Mutations in an antibody Fv against a phage terminase small subunit

The target was the phage terminase small subunit from Hyphomicrobiales.

Target sequence: MSAQDQPIQDLLQRRLALVGTISALTARTHKLIQENSGAEMEILRLKLALGRSPADRELLRALEEAEDQAETIRSNQDDCIAEIEAAETALMEIDRLIEGAKGEQS

Starting Fv, with heavy (H:) and light (L:) chains each numbered sequentially: VH: EVQLVQSGAEVKKPGASVKVSCKASGYTVDVGSIHWVRQAPGQGLEWIGYITPSTGRITYRRKFQGRVTMTADTSTSTVYMELSSLRSEDTAVYYCARNDPGNPTNDFHYWGQGTLVTVSS VL: DVQVTQSPSSLSASVGDRVTITCRSSQSLYFKGGGNYLSWYLHKPGKAPQLLIYEASNRASGVPDRFSGSGSGTDFTLTISSLQPEDFATYYCQQTLKSPFTFGQGTKVEIK

Predicted structure:
């Protein structure tokens, strides 16, 4: 195993891992979109019920919980987007290093 | 195969600081988040916080705010946790941990071997 | 903060026994479309913790099928269908919904 083969093979392995990571993060964004849809529907449902019973303590507590869930989902979406951007940036850097290694082979 | 290798055991006096390192191999540290968890003698696992090296996002458990600092050096695939103003109750094994890169959740699939920090006068 | 509480705090069992451990969360960990944000770990002295179950019911890679997780919302259970000698350890649940990602107090499983 030559030193030249080792650096390119290491970069290709890291590249494959990053592509898989981006794929998994993308699947997570779809899951978060579904969670957001569920949270929006629950908030609407509770607000309609509160229109009929404005002082119902159980409904008010449930709405507070649903709104907390929506905030948690938003925060998780922000984190996931940031991680995708980081993985894409790392992928660009690996591609640059692979191209540089190919240039030295000439 | 992801592996997290931590720095060795430390003995410190009260009031000092300790800096524990966690080096990733088989995977870059700049993708995902690294969490720190400790276990004091006779106690359960305690989450300390995390750093996301690529974005600089840091979250510390409130209890440690002001005493803990997490940093990352992506060029060496290493993260650090520094705990200052040490007390005897900070004696614990400190772990770094992270998710599976293919499954980016807050479940810790990979753990470092642990670093014993002993604080005694 | 979300708190998770385990029971029992300890138990004694024989090899071959069925063991159940419960974890209760101070707020729902279930999100429609997302599942349940609860994990289980095994921890032996001198070793790193090991993930057993994630998202309440999914076994992590390499975990034997005698370990299973169940429950939803606020109440979760880890079951070991037939306890083996290597299963003497402390078990922890962890909520993975939002920071701080808190652990339960632990359940120590000891051999009779």

All structures and outcomes here came from computation, not from an assay.

The first design carried H:p.Asn103Tyr in CDR-H3. Against the incumbent, the starting Fv, it was predicted to be a far poorer binder. H:Asn103 had only grazed target Ala24, and the mutant could not be placed reliably on the target. So faint a contact did not explain the loss, although there may have been no room for an aromatic ring.

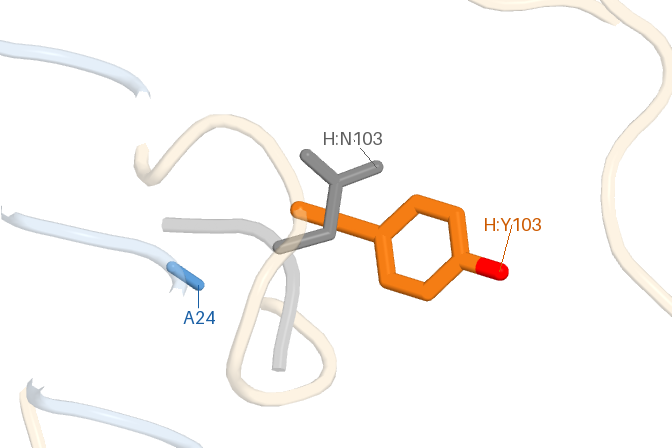
H:p.Asn103Tyr laid onto the incumbent's pose near target Ala24, with the old side chain gray, the new one orange and the target residue blue. Each close-up shows one of several predicted models, with close polar atoms joined by dashes; some don't hold up in repeat predictions, and the text doesn't count them.

With L:p.Phe31Tyr in CDR-L1, the target was expected to be held more weakly. L:Phe31 had rested against target Glu35, Gln69, Thr72 and Ile73, whereas the tyrosine design had no dependable pose. The mutation added only a hydroxyl, which suggested a site too snug for it or one where it lacked a hydrogen-bond partner.

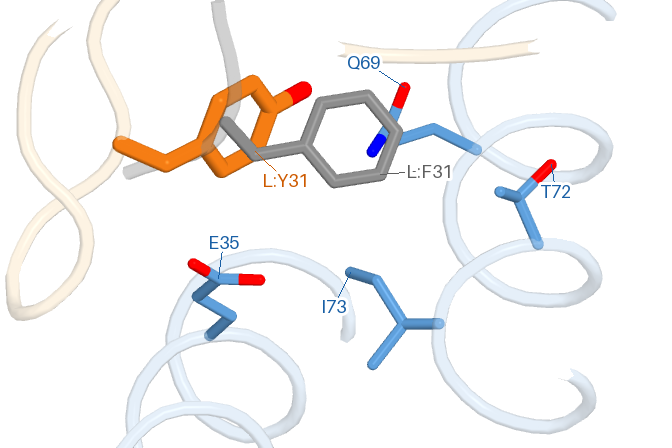
L:p.Phe31Tyr with target Glu35, Gln69, Thr72 and Ile73.

The design combining H:p.Pro101Ser in CDR-H3 with L:p.Gly34Pro in CDR-L1 was predicted to bind far less tightly than the incumbent. H:Pro101 had brushed target Thr21, and L:Gly34 had made a backbone hydrogen bond to target Lys31; the new contacts could not be established. Removing a proline can loosen a loop and adding one can distort it, so either mutation could have been responsible.

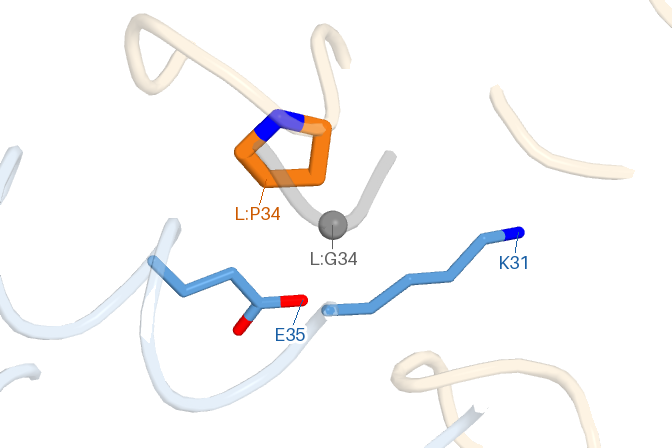
L:p.Gly34Pro with target Lys31 and Glu35.

For H:p.Arg57Gln in CDR-H2, computed affinity was greatly diminished. The arginine had lain against target Asp79 and formed a salt bridge with it, and no credible complex emerged with glutamine. A shorter, neutral side chain cannot pair charges with a carboxylate, so the bridge was probably an important anchor.

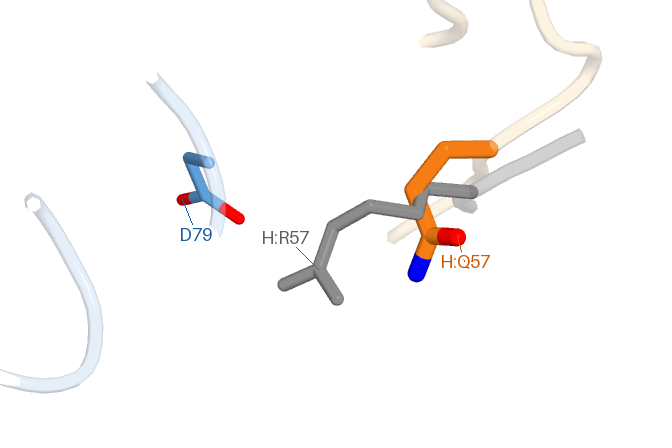
H:p.Arg57Gln laid onto the incumbent's pose beside target Asp79.

L:p.Glu55Gln in CDR-L2 sharply weakened predicted binding. L:Glu55 had formed a salt bridge with target Lys31, and the mutant's placement was uncertain. Glutamine keeps nearly the shape of glutamate, which pointed to the lost negative charge as the cause.

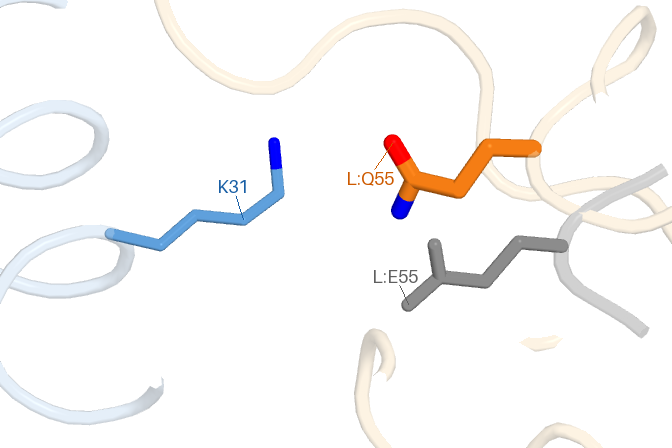
L:p.Glu55Gln with target Lys31.

Together, L:p.Phe31Leu and L:p.Tyr37Gln in CDR-L1 and L:p.Leu97Val in CDR-L3 were predicted to leave the Fv a poorer binder than the incumbent. L:Phe31 had covered the patch around target Ile73, L:Tyr37 had hydrogen-bonded to target Glu35, and L:Leu97 had leaned on target Thr72. The smaller replacements may have fallen short of these partners, but there was no trustworthy pose to show it, and no single mutation could be blamed.

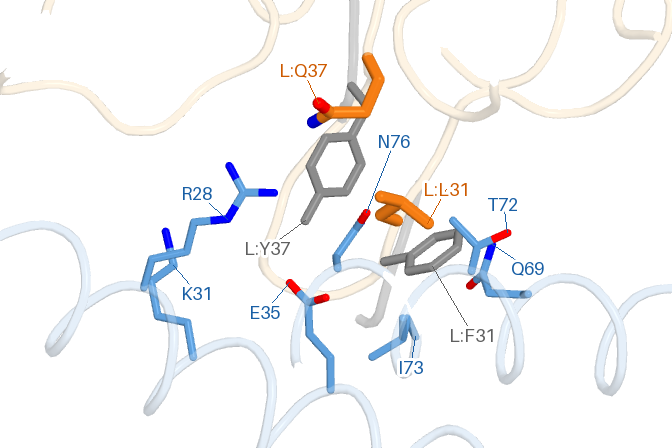
L:p.Phe31Leu and L:p.Tyr37Gln with target residues including Glu35, Gln69, Thr72 and Ile73.

With L:p.Gly34Asp, the target was expected to be held much more weakly. The glycine had made its backbone hydrogen bond to target Lys31, while the aspartate design found no settled position. Although target Arg28 and Lys31 might seem to invite an acid, target Glu35 also lay nearby. Repulsion from it, or the cost of burying a charge near target Leu32, was a plausible cause.

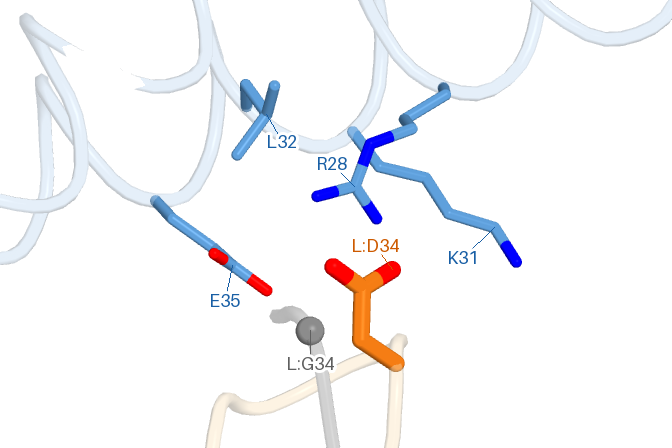
L:p.Gly34Asp with target Arg28, Lys31, Leu32 and Glu35.

The design pairing L:p.Phe31Ile with L:p.Tyr37Leu was predicted to bind far less tightly than the incumbent, which was still the starting Fv. Its contacts could not be assigned with confidence. Leucine could not reproduce the tyrosine's hydrogen bond to target Glu35, and beta-branched isoleucine may have fitted badly where phenylalanine had met target Thr72 and Ile73. The two effects were not separable.

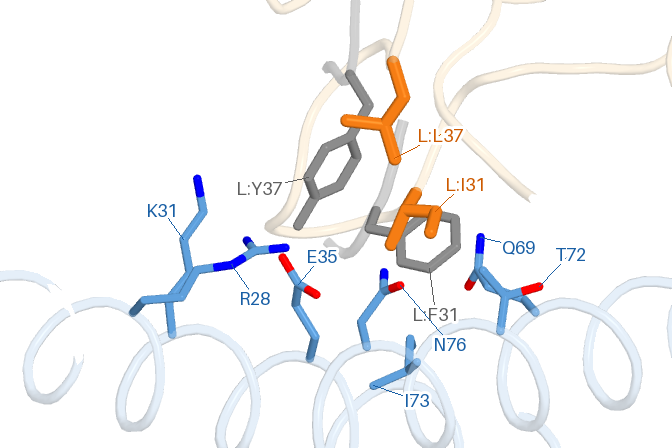
L:p.Phe31Ile and L:p.Tyr37Leu with target residues including Glu35, Gln69, Thr72 and Ile73.

For H:p.Thr52Ser in CDR-H2, computed affinity improved, and this design became the incumbent. The threonine had made no steady contact, but the serine hydrogen-bonded to target Glu83, as now did H:Ser54 and the backbone of H:Gly32. Removing a methyl group while keeping the hydroxyl apparently let the carboxylate settle into a nest of donors.

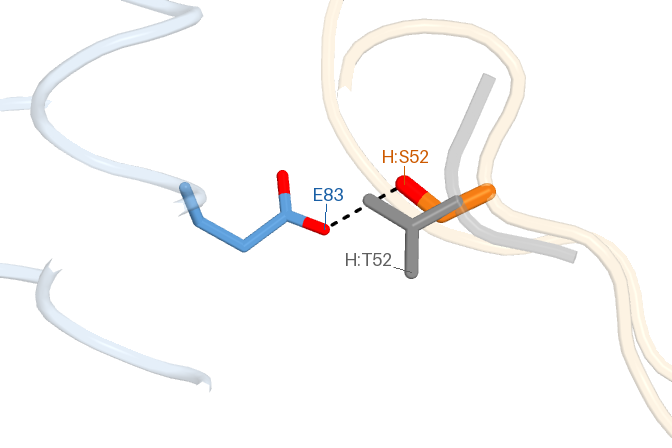
H:p.Thr52Ser with target Glu83.

The CDR-L1 combination of L:p.Phe31Leu, L:p.Gly33Tyr and L:p.Gly34Leu strengthened predicted binding and was carried forward. In the incumbent both glycines had merely skimmed the target. Now L:Tyr33 lay along target Lys31, Gln34 and Glu35, and L:Leu34 pressed against target Arg28, Lys31 and Leu32. L:Leu31 kept the phenylalanine's contacts with target Glu35 and Ile73 but not those with Gln69 and Thr72.

The surrounding contacts shifted too. L:Lys32 and L:Tyr33 made backbone hydrogen bonds to target Glu35, L:Tyr37 switched its hydrogen bond from that residue to target Arg28, and H:Pro104 also reached this arginine. The salt bridge between L:Glu55 and target Lys31 was lost. The broader packing and new bonds probably outweighed that loss, though none of the mutations was tested alone.

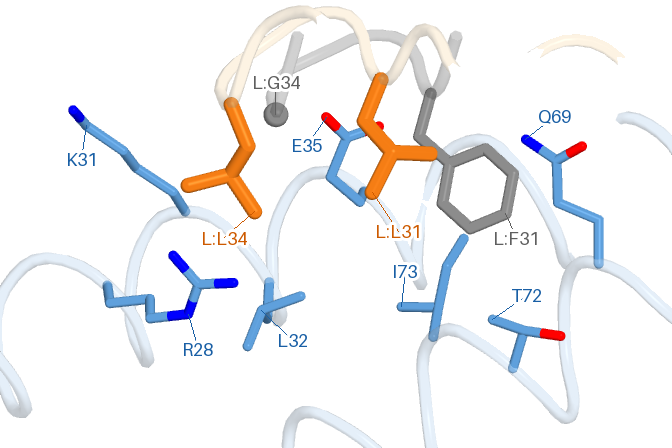
L:p.Phe31Leu and L:p.Gly34Leu with target residues including Arg28, Lys31, Leu32, Glu35 and Ile73.

Against this incumbent, H:p.Pro101Phe with H:p.Gly102Asp in CDR-H3 was predicted to leave binding about the same, and neither was kept. H:Pro101 had by then acquired a backbone hydrogen bond to target Thr21, which the phenylalanine only grazed. The aspartate, like the glycine, scarcely reached target Thr21 and Ala24. Both side chains seemed to be accommodated without finding a useful partner.

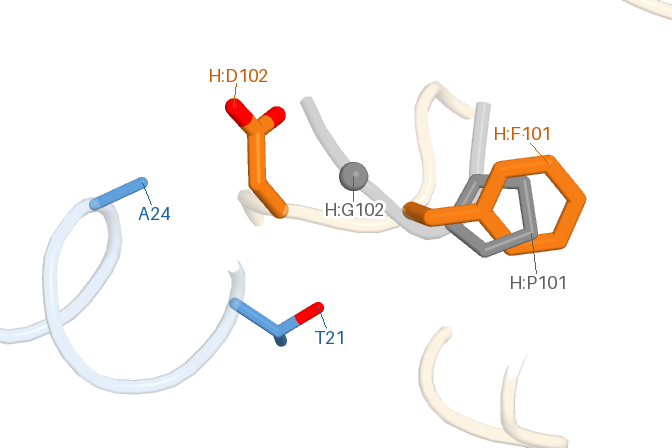
H:p.Pro101Phe and H:p.Gly102Asp with target Thr21 and Ala24.

With H:p.Gly102Tyr in CDR-H3 and L:p.Thr96Asn in CDR-L3, the target was expected to be held more tightly, and both passed into the incumbent. Where glycine had hardly touched target Thr21 and Ala24, tyrosine packed against target Ala17, whose small side chain leaves room for a ring on a helix surface. H:Pro104 exchanged target Arg28 for Thr21, L:Leu97 gained a backbone hydrogen bond to target Asn76, and L:Lys98 lost its packing against target Thr72. Neither residue at L:96 made steady contact, so the tyrosine was the likelier contributor, but an indirect effect of the asparagine on its loop remained possible.

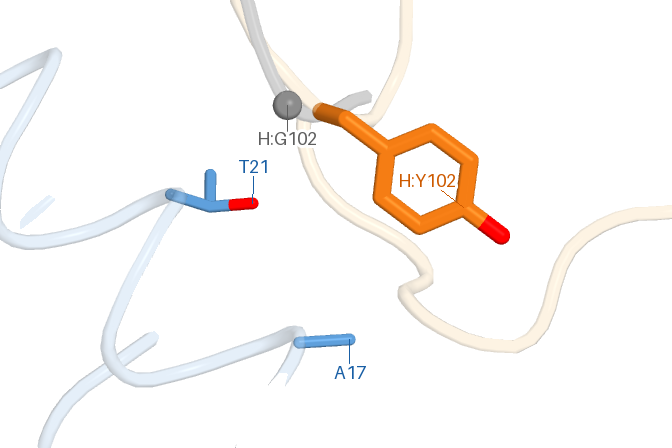
H:p.Gly102Tyr with target Ala17 and Thr21.

The L:p.Leu31Arg design was predicted to bind far less tightly than the incumbent. Leucine had sat against target Glu35 and Ile73, and with arginine no convincing arrangement was found. Despite the nearby acid, the site appeared to need a nonpolar occupant, in keeping with the earlier cost of a tyrosine hydroxyl there.

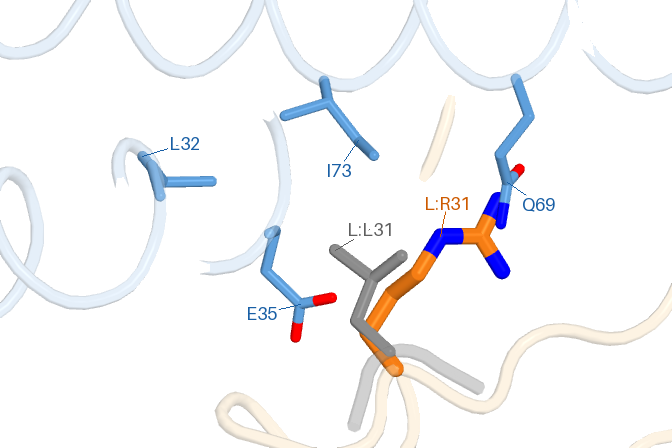
L:p.Leu31Arg laid onto the incumbent's pose among target Leu32, Glu35, Gln69 and Ile73.

For H:p.Val29Phe in CDR-H1 with H:p.Ser54Leu in CDR-H2, computed affinity was diminished. Valine had nestled against target Ala17, Leu18 and Thr21, whereas the larger phenylalanine made no steady contact. Leucine gave up the serine's hydrogen bond to target Glu83 and only brushed target Ala86 and Ala90. Elsewhere, H:Asp30 gained a salt bridge with target Arg14, H:Tyr102 reached target Gly20, H:Pro104 moved from target Thr21 to Ala24, and L:Leu97 lost its bond to target Asn76. The gains apparently did not repay the losses, and either mutation could have contributed.

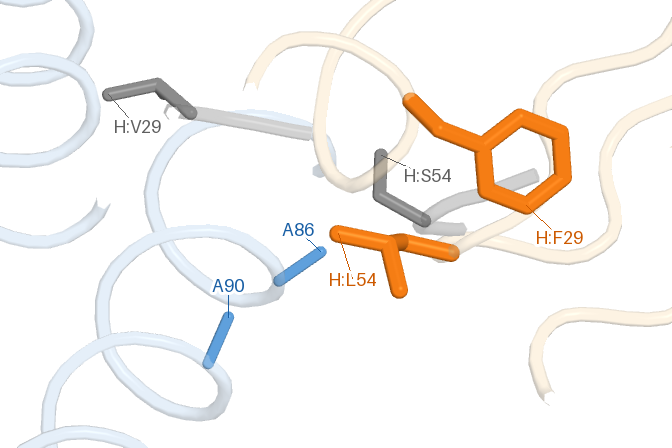
H:p.Val29Phe and H:p.Ser54Leu with target Ala86 and Ala90, the incumbent laid onto the new pose.

L:p.Tyr33Arg in CDR-L1 weakened predicted binding. Arginine retained the packing against target Lys31, Gln34 and Glu35 and the backbone bond to Glu35, and added a hydrogen bond to Gln34, so the local contacts did not explain the result. Farther away, H:Tyr102 gained target Gly20, but H:Val29 lost target Ala17 and Leu18, and H:Val31 lost target Glu83. A small shift of the whole Fv may have cost more than the new bond supplied.

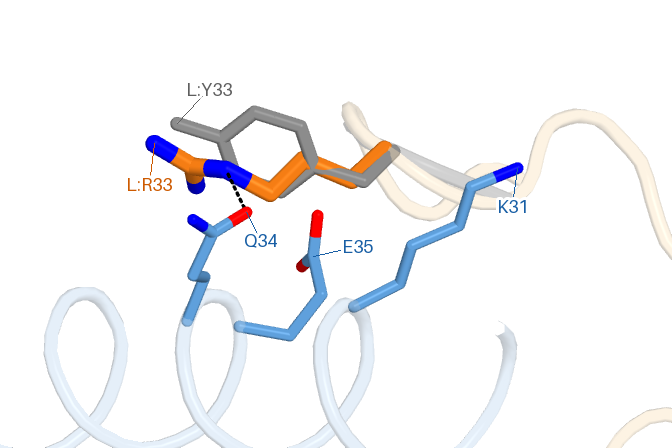
L:p.Tyr33Arg with target Lys31, Gln34 and Glu35.

The best design overall carried H:p.Thr52Ser, H:p.Gly102Tyr, L:p.Phe31Leu, L:p.Gly33Tyr, L:p.Gly34Leu and L:p.Thr96Asn. It was predicted to bind far better than the starting Fv, with a confidently modelled interface.

Final sequence: VH: EVQLVQSGAEVKKPGASVKVSCKASGYTVDVGSIHWVRQAPGQGLEWIGYISPSTGRITYRRKFQGRVTMTADTSTSTVYMELSSLRSEDTAVYYCARNDPYNPTNDFHYWGQGTLVTVSS VL: DVQVTQSPSSLSASVGDRVTITCRSSQSLYLKYLGNYLSWYLHKPGKAPQLLIYEASNRASGVPDRFSGSGSGTDFTLTISSLQPEDFATYYCQQNLKSPFTFGQGTKVEIK

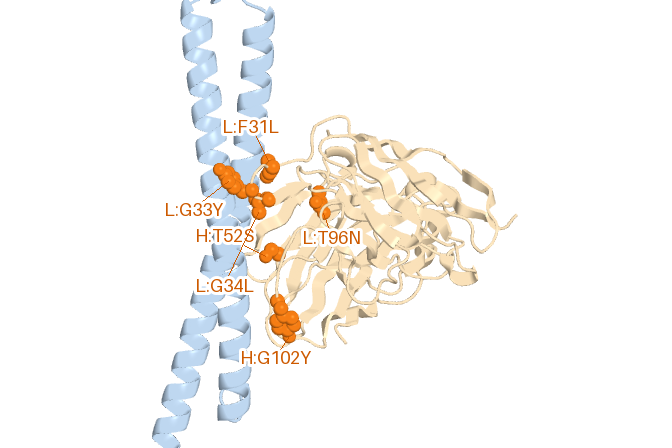
The final complex, with the target pale blue, the Fv pale orange and the side chains that differ from the start as orange spheres.

On this helical target, the predictions favored polar anchors on the acidic residues, joined by close packing. Target Glu83 was best served by small hydroxyl side chains at H:52 and H:54 together with the H:Gly32 backbone, and target Asp79 by arginine at H:57. The stretch from target Ala17 to Leu25 suited the nonpolar surfaces of H:Val29, H:Val31, H:Tyr102 and H:Pro104. In the light chain, the favored arrangement had a nonpolar residue at L:31 against target Ile73, tyrosine at L:33 and leucine at L:34 around target Lys31, and backbone hydrogen bonds to target Glu35.

The predictions disfavored tyrosine or arginine at L:31, arginine at L:33, aspartate at L:34, tyrosine at H:103 and a neutral glutamine at H:57. Glutamine at L:55 was also costly, at least while the glutamate's salt bridge was in place. Proline at L:34, smaller residues at L:37 and added bulk at H:29 and H:54 were suspect, though seen only in combinations. An opposite charge nearby on the target was not enough to make a charged mutation favorable.